Nanobody design against a ChrR-like cupin domain-containing protein

Target, a ChrR-like cupin domain-containing protein from Dikarya: MPKLESEFKPASSIASQASHNGTLTQRVLSHDSDTGDKTVLLAHSPGAKWGNTEDDETSTCIHEYWEECYIIEGRLYDVGKKLWFEAGSYCCRPPGMVHGPYRADEVVGCREVAWVRYPAKTV

Starting nanobody, numbered sequentially rather than by an antibody scheme: QVQLVESGGGLVQAGGSLRLSCAASGSTSSLYGSGWYRQAPGKERELVAAIGYLLGTTYYADSVKGRFTISRDNAKNTVYLQMNSLKPEDTAVYYCAARVRGSPGSYWGQGTQVTVSS

A model of the two together, with the target as the first chain:
């Protein structure tokens, strides 16, 4: 199913799913079930850490989809770059891009919008 | 510079309530979030509750969900922790923390003692 038509509504009215032992909450704002493409609102709890596994600040991330993110509130620490990225920061990650690991702000965590798009399978 | 002052701690019977306050002063225009942490003797400091100022997003430790409520009074630059149905295991020093945009570190208060007697 392609992404369904949806007018403005509060994101808080959309069901959430927890992962990473409760340190990451996801709300799926839109989803194409044929392709897997989705737009999500992510909430990282204060002090959350992630990479290849939960609470792992030593392993980087790689995934097979395009990911764009925009930080709405809080900040993320990129462990590899040793830099904080505050609200208003944007990233675009092609499939196979090595990135992270990350840590969310220890006081407020971080909220971001992410757009996930899977490459078409081709011959 | 931001200074944080906690108040509202004390001794209370199990099942009782307290409200902690964290008043921020100084260069407060760039504050964007606050949280409460606690540390009991012999234990690591743990998150209790946090609030982001832009979206009002709140986070709670599982051990306090449904009993504690974090809130903010924007006009007073004050963050509150309403603690209801207190238990002896809630006994700890409670610390307020705040985030200022662009600051490398967080600001922390000196802490306020909460003691819950059985």
């Amino acid at each position: 199913m392609p992404k369904l038509e949806s007018e403005f509504k509060p994101a808080s009215s959309i069901a959430s799913q927890a992962s990473h032992n409760g340190t990451l909450t996801q709300r799926v704002l839109s989803h194409d079930s044929d392709t897997g493409d989705k737009t999500v609102l992510l909430a990282h709890s204060p002090g959350a850490k992630w990479g290849n596994t939960e609470d792992d600040e030593t392993s980087t991330c790689i995934h097979e989809y395009w990911e764009e993110c925009y930080i709405i509130e809080g900040r993320l620490y990129d462990v590899g770059k040793k830099l904080w990225f505050e609200a208003g920061s944007y990233c675009c990650r092609p499939p196979g891009m090595v990135h992270g690991p990350y840590r969310a702000d220890e006081v407020v965590g971080c909220r971001e919008v992410a757009w996930v798009r899977y490459p078409a399978k081709t011959v | 510079q931001v200074q944080l002052v906690e108040s509202g701690g004390g001794l209370v019977q199990a099942g009782g309530s307290l409200r902690l306050s964290c008043a921020a002063s100084g260069s407060t225009s760039s504050l964007y979030g606050s949280g409460w942490y606690r540390q009991a003797p012999g234990k690591e400091r743990e998150l209790v509750a946090a609030i982001g100022y832009l979206l009002g997003t709140t986070y709670y430790a599982d051990s306090v969900k449904g009993r504690f409520t974090i809130s903010r009074d924007n006009a007073k630059n004050t963050v509150y922790l309403q603690m209801n149905s207190l238990k002896p295991e809630d006994t700890a020093v409670y610390y307020c923390a705040a985030r200022v945009r662009g600051s490398p570190g967080s600001y922390w208060g000196q802490g306020t003692q909460v003691t819950v007697s059985s």

All structures and binding effects described here are computer predictions, not laboratory measurements.

Step 1. The binder's CDR3 takes two swaps, arginine 99 to valine and serine 106 to leucine. Arg99 forms salt bridges with target Glu86 and Asp105 and lies against Arg75, Val107 and Val108, while Ser106 hydrogen-bonds to target Glu106. The variant ranks far lower than the starting design, the first incumbent. It cannot be placed reliably, perhaps because greasy side chains now face acidic partners.

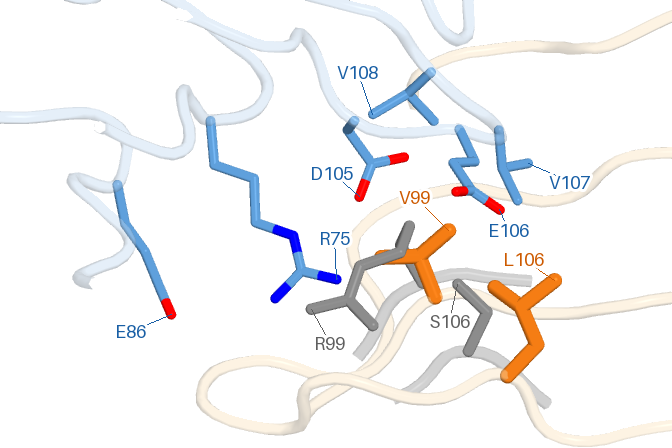
Arginine 99 to valine and serine 106 to leucine near target Glu86, Asp105 and Glu106, with old side chains gray, new ones orange and target residues blue. These views use one predicted model apiece and draw its polar contacts as dashes; the text follows the consensus of the predictions, so the two can differ.

Step 2. Binder leucine 31 goes to isoleucine and arginine 99 to alanine. Leu31 has no consistent target contact, whereas Arg99 supplies the salt bridges just described. The pair is expected to hurt. Ala99 still meets target Val107 and Val108, but the bridges vanish, as does binder Tyr32's hydrogen bond to Glu86. Lost charge pairing is the likely cause, since Ile31 also makes no lasting contact.

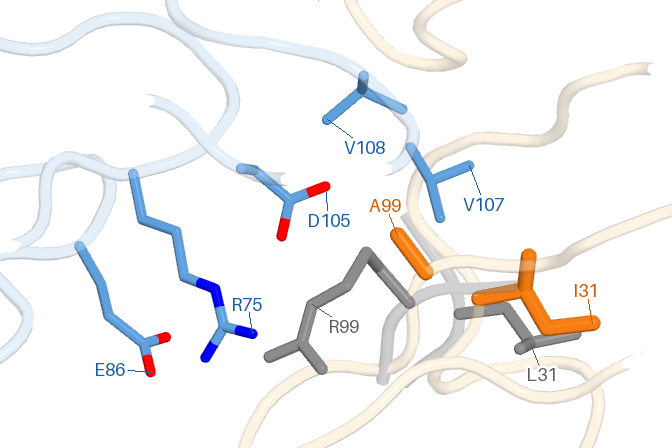
Arginine 99 to alanine and leucine 31 to isoleucine, with target Glu86, Asp105, Val107 and Val108.

Step 3. In CDR2, tyrosine 53 becomes lysine and leucine 55 becomes aspartate. Both original residues hydrogen-bond to target Glu73 through their backbones, and Leu55 also rests against Ile72, Glu73 and Arg111. The result is inferior by the score. Lys53 keeps its bond, and Asp55 pairs with Arg111 but loses leucine's contacts and brings negative charge near Glu73, which may outweigh the new salt bridge.

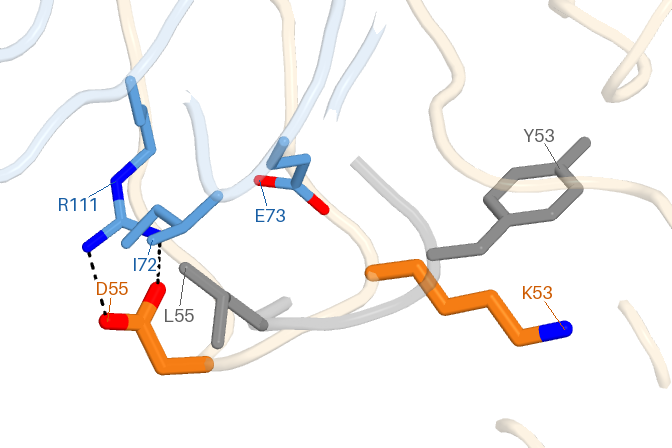
Leucine 55 to aspartate and tyrosine 53 to lysine, with target Ile72, Glu73 and Arg111.

Step 4. The binder swaps are leucine 54 to asparagine and tyrosine 59 to leucine. Leu54's backbone bonds to target Glu73, and Tyr59 covers His44, Ser45 and Pro46. This design ranks far lower and has no dependable docked structure. Aromatic rings sit well against proline, so losing this one may matter, though either swap could be responsible.

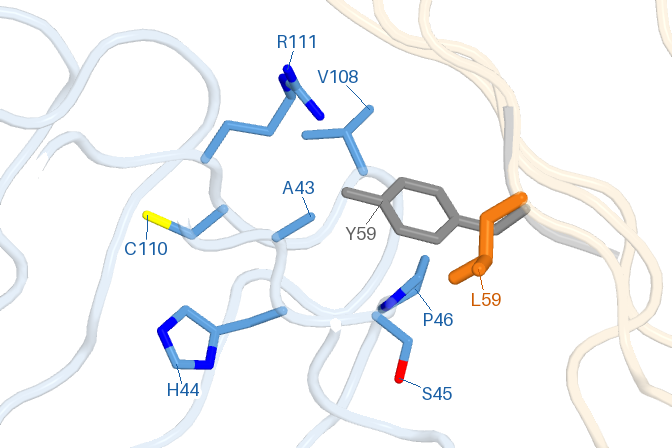
Tyrosine 59 to leucine near target His44, Ser45 and Pro46.

Step 5. Binder tyrosine 59 changes to serine and alanine 98 to tryptophan. Tyr59 lies over the target's Pro46 loop, and Ala98 just grazes Val107. The swaps are expected to hurt greatly, and the binder's position becomes uncertain. Serine probably leaves the loop uncovered, while tryptophan may crowd the base of CDR3.

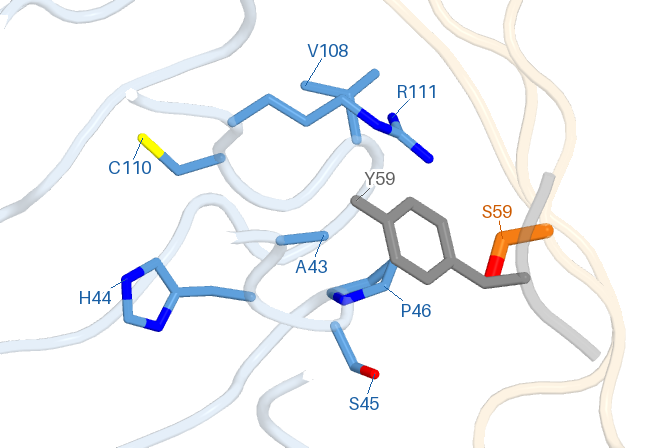
Tyrosine 59 to serine near target His44, Ser45 and Pro46.

Step 6. Binder glycine 52, which brushes target Glu73, becomes aspartate, and tyrosine 59, beside Pro46, becomes lysine. The variant is far inferior by the score, with no trustworthy placement. Asp52 could repel Glu73. Tyr59 again looks important, although each of its replacements has come with another swap.

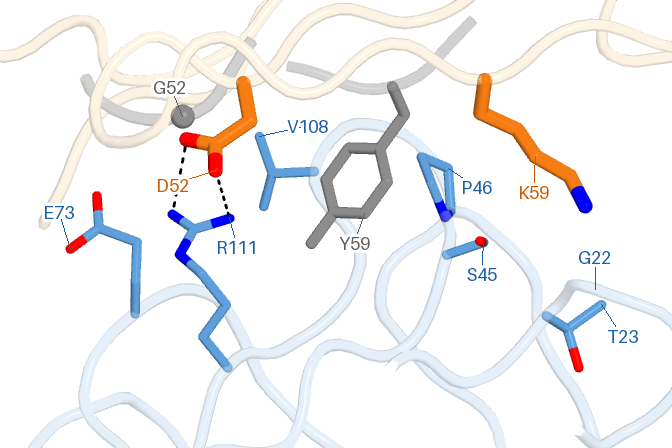
Tyrosine 59 to lysine and glycine 52 to aspartate, with target Pro46, Glu73 and Arg111.

Step 7. Next come binder serine 34 to tryptophan and serine 106 to aspartate. Ser34 lightly touches target Val107 and Val108, and Ser106 bonds to Glu106. The design ranks far lower, and no convincing complex emerges. Tryptophan may be too bulky beside the valines, and aspartate would set one acid against another.

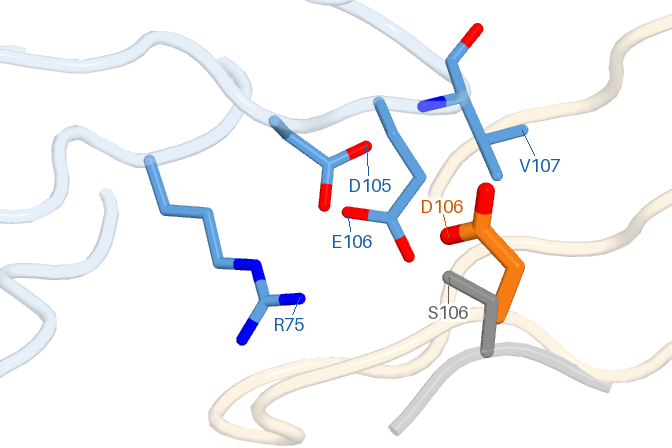
Serine 106 to aspartate, overlaid on the earlier design's pose, near target Asp105 and Glu106.

Step 8. Binder serine 34, at the edge of the target's valines, becomes methionine, and tyrosine 53, backbone-bonded to Glu73, becomes phenylalanine. The pair is superior by the score, making this the incumbent. Both new residues touch the target only lightly. Elsewhere, binder Thr57 gains a hydrogen bond to Glu73, and binder Tyr37 and Ser106 settle against target Glu106, suggesting an indirect benefit from reseating.

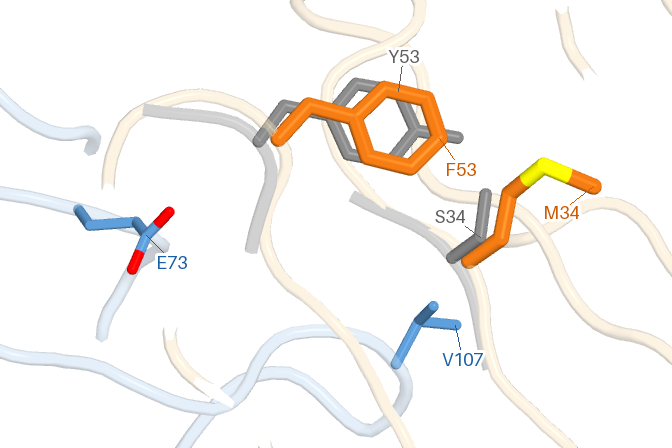
Serine 34 to methionine and tyrosine 53 to phenylalanine, with target Glu73 and Val107.

Step 9. In CDR1, tyrosine 32 goes to aspartate and glycine 33 to glutamate. Tyr32 bonds to target Glu86 and leans on Val108, while Gly33 skims Val107 and Val108. The change is expected to hurt badly, and the model finds no reliable docking. Added acids probably suit neither the nonpolar valines nor nearby Glu86 and Asp105.

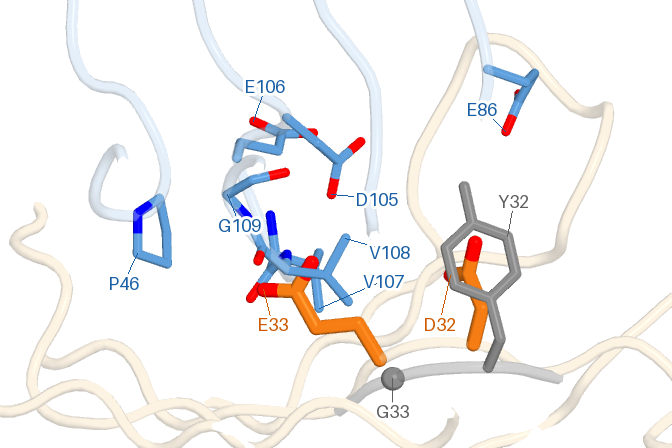
Tyrosine 32 to aspartate and glycine 33 to glutamate, overlaid on the earlier design's pose, near target Glu86, Asp105, Val107 and Val108.

Step 10. Binder leucine 54 becomes isoleucine and threonine 57 becomes serine. Leu54's backbone bonds to target Glu73, and Thr57 bonds to both Glu73 and Arg111. The variant ranks higher and takes over as incumbent. Those bonds persist, Ile54 now presses against Glu73, and binder Phe53 regains a backbone bond to it. Binder Arg101 also bonds to the backbone of target Ala87. Together, the swaps seem to seat CDR2 more snugly.

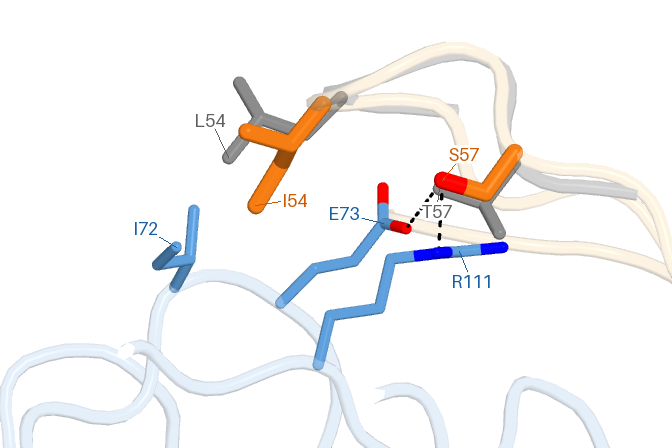
Threonine 57 to serine and leucine 54 to isoleucine, with target Ile72, Glu73 and Arg111.

Step 11. Binder glycine 52, in glancing contact with target Glu73 and Val108, changes to asparagine. The design is far inferior by the score. Asn52 adds no real contact, binder Phe53 and Ile54 lose their backbone bonds to Glu73, and Tyr32 loses its bond to Glu86. The loop probably needs glycine's small size or backbone freedom, which also fits step 6.

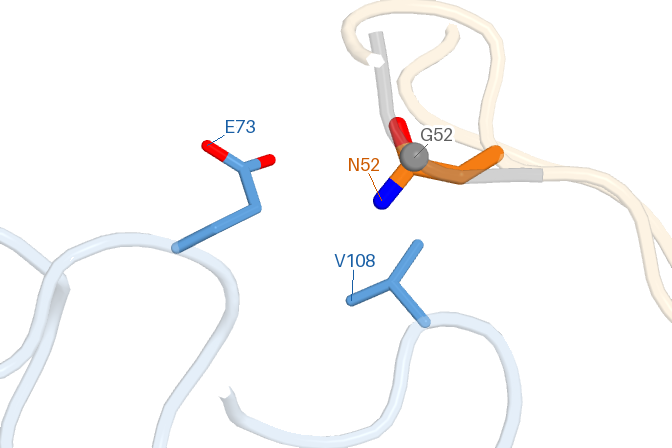
Glycine 52 to asparagine near target Glu73 and Val108.

Step 12. Binder alanine 50, just within reach of target Pro46 and Val107, becomes valine. This is expected to hurt substantially. Val50 makes fuller contact with Pro46, Val107 and Val108, so the contacts alone do not explain the drop. The branched side chain may be too large for the space.

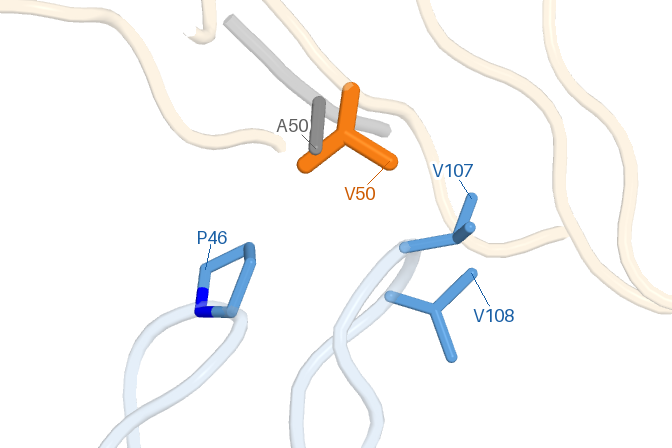
Alanine 50 to valine among target Pro46, Val107 and Val108.

Step 13. The binder swaps are glycine 35 to tyrosine and serine 57 to valine. Gly35 grazes target Val107, and Ser57 bonds to Glu73 and Arg111. The variant ranks far lower. It docks differently, with Tyr35 bonding to the backbone of target Ile62 and Val57 meeting Glu64. Added bulk at position 35, perhaps with the lost serine hydroxyl, may disfavor the original fit.

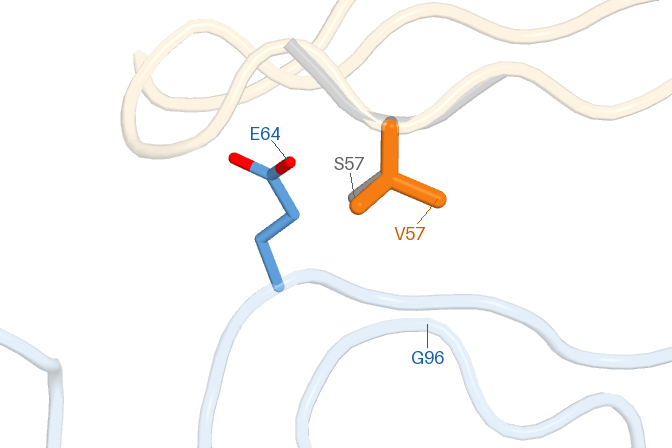
Serine 57 to valine, with the old binder overlaid on the new pose, near target Glu64 and Gly96.

Step 14. Binder serine 57, bonded to target Glu73 and Arg111, becomes tyrosine, and serine 106, bonded to Glu106, becomes arginine. The design ranks about level, so the incumbent stays. Tyr57 trades its hydrogen bonds for contact with target Ala43 while still touching Arg111, and Arg106 forms a salt bridge with Glu106. Gains and losses may cancel.

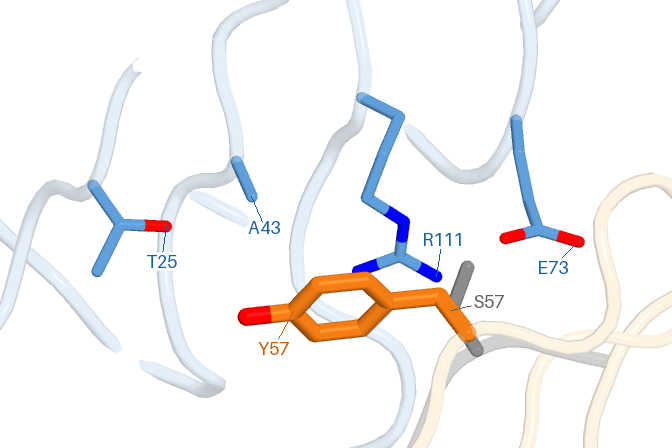
Serine 57 to tyrosine near target Ala43, Glu73 and Arg111.

Step 15. Binder tyrosine 32, which lies against target Gly74 and Val108 and bonds to Glu86, changes to tryptophan. The score is essentially unchanged, and the swap is not kept. Trp32 gives up those contacts and touches Ala87 instead, suggesting that the larger ring finds a comparable resting place.

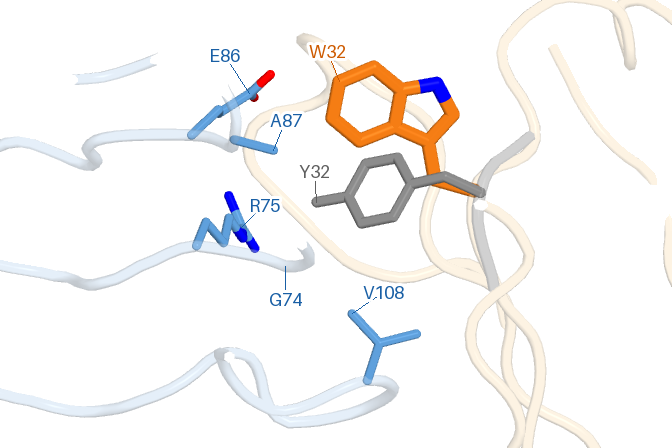
Tyrosine 32 to tryptophan near target Gly74, Glu86, Ala87 and Val108.

Step 16. The same tyrosine 32, with its bond to target Glu86 and contacts with Gly74 and Val108, becomes phenylalanine. The swap is expected to help and enters the incumbent. Phe32 nestles among Gly74, Arg75, Asp105 and Val108. Binder Tyr37, Leu47 and Ala50 close on Val107, though Ala97 leaves it and hydrogen bonds to target Glu106 and Ala87 lapse. The ring's fit apparently matters more than its hydroxyl.

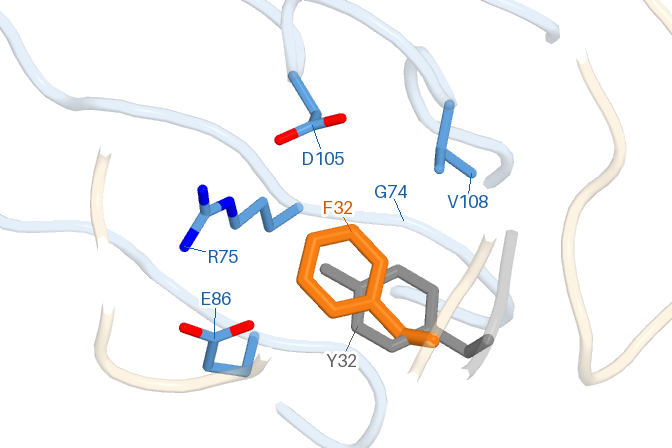
Tyrosine 32 to phenylalanine near target Gly74, Arg75, Asp105 and Val108.

Step 17. Binder arginine 101, resting against target Glu86, goes to proline. The variant ranks far lower. Pro101 still touches Glu86, so the contacts offer no explanation. Proline may distort CDR3, or the positive charge may be missed near the acid.

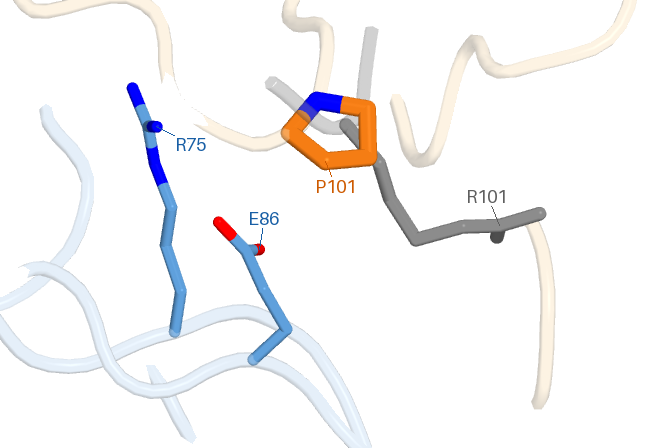
Arginine 101 to proline near target Arg75 and Glu86.

The best design is the incumbent from step 16, carrying Phe32, Met34, Phe53, Ile54 and Ser57. It ranks far above the start, and its interface is predicted with confidence.

Final nanobody: QVQLVESGGGLVQAGGSLRLSCAASGSTSSLFGMGWYRQAPGKERELVAAIGFILGSTYYADSVKGRFTISRDNAKNTVYLQMNSLKPEDTAVYYCAARVRGSPGSYWGQGTQVTVSS

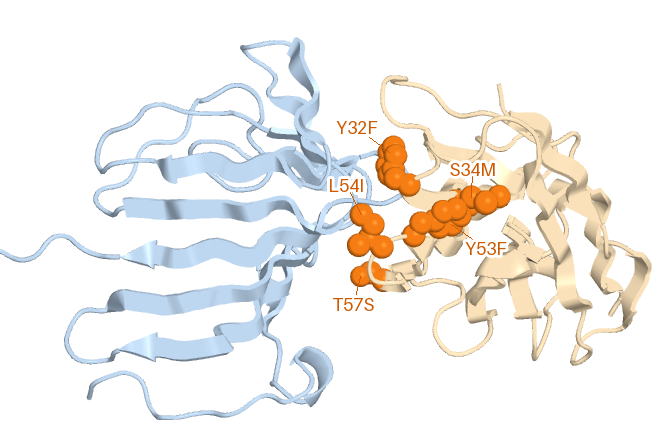
The final complex, with the target pale blue, the binder pale orange and side chains that differ from the start as orange spheres.

The predictions favor a binder that covers the target's Pro46, Val107 and Val108 with nonpolar surface while satisfying the charges around them. Binder Tyr37, Leu47 and Ala50 surround Val107, Tyr59 covers Pro46, and position 32 suits an aromatic ring, preferably phenylalanine. On the target's strands, Ile72, Glu73 and Arg111 favor hydrophobic side chains at binder positions 54 and 55, backbone hydrogen bonds from 54 through 56, and a small hydroxyl at 57, though tyrosine is tolerated there alongside Arg106. Binder Arg99 and Arg101 are best kept, facing target Asp105 and Glu86 respectively.

The clearest things to avoid, each shown by a single swap, are enlarging binder Ala50 or Gly52 and putting proline at 101. Paired swaps also argue against adding acids near the target's acids, removing Tyr59, and placing large rings at binder positions 34, 35 or 98.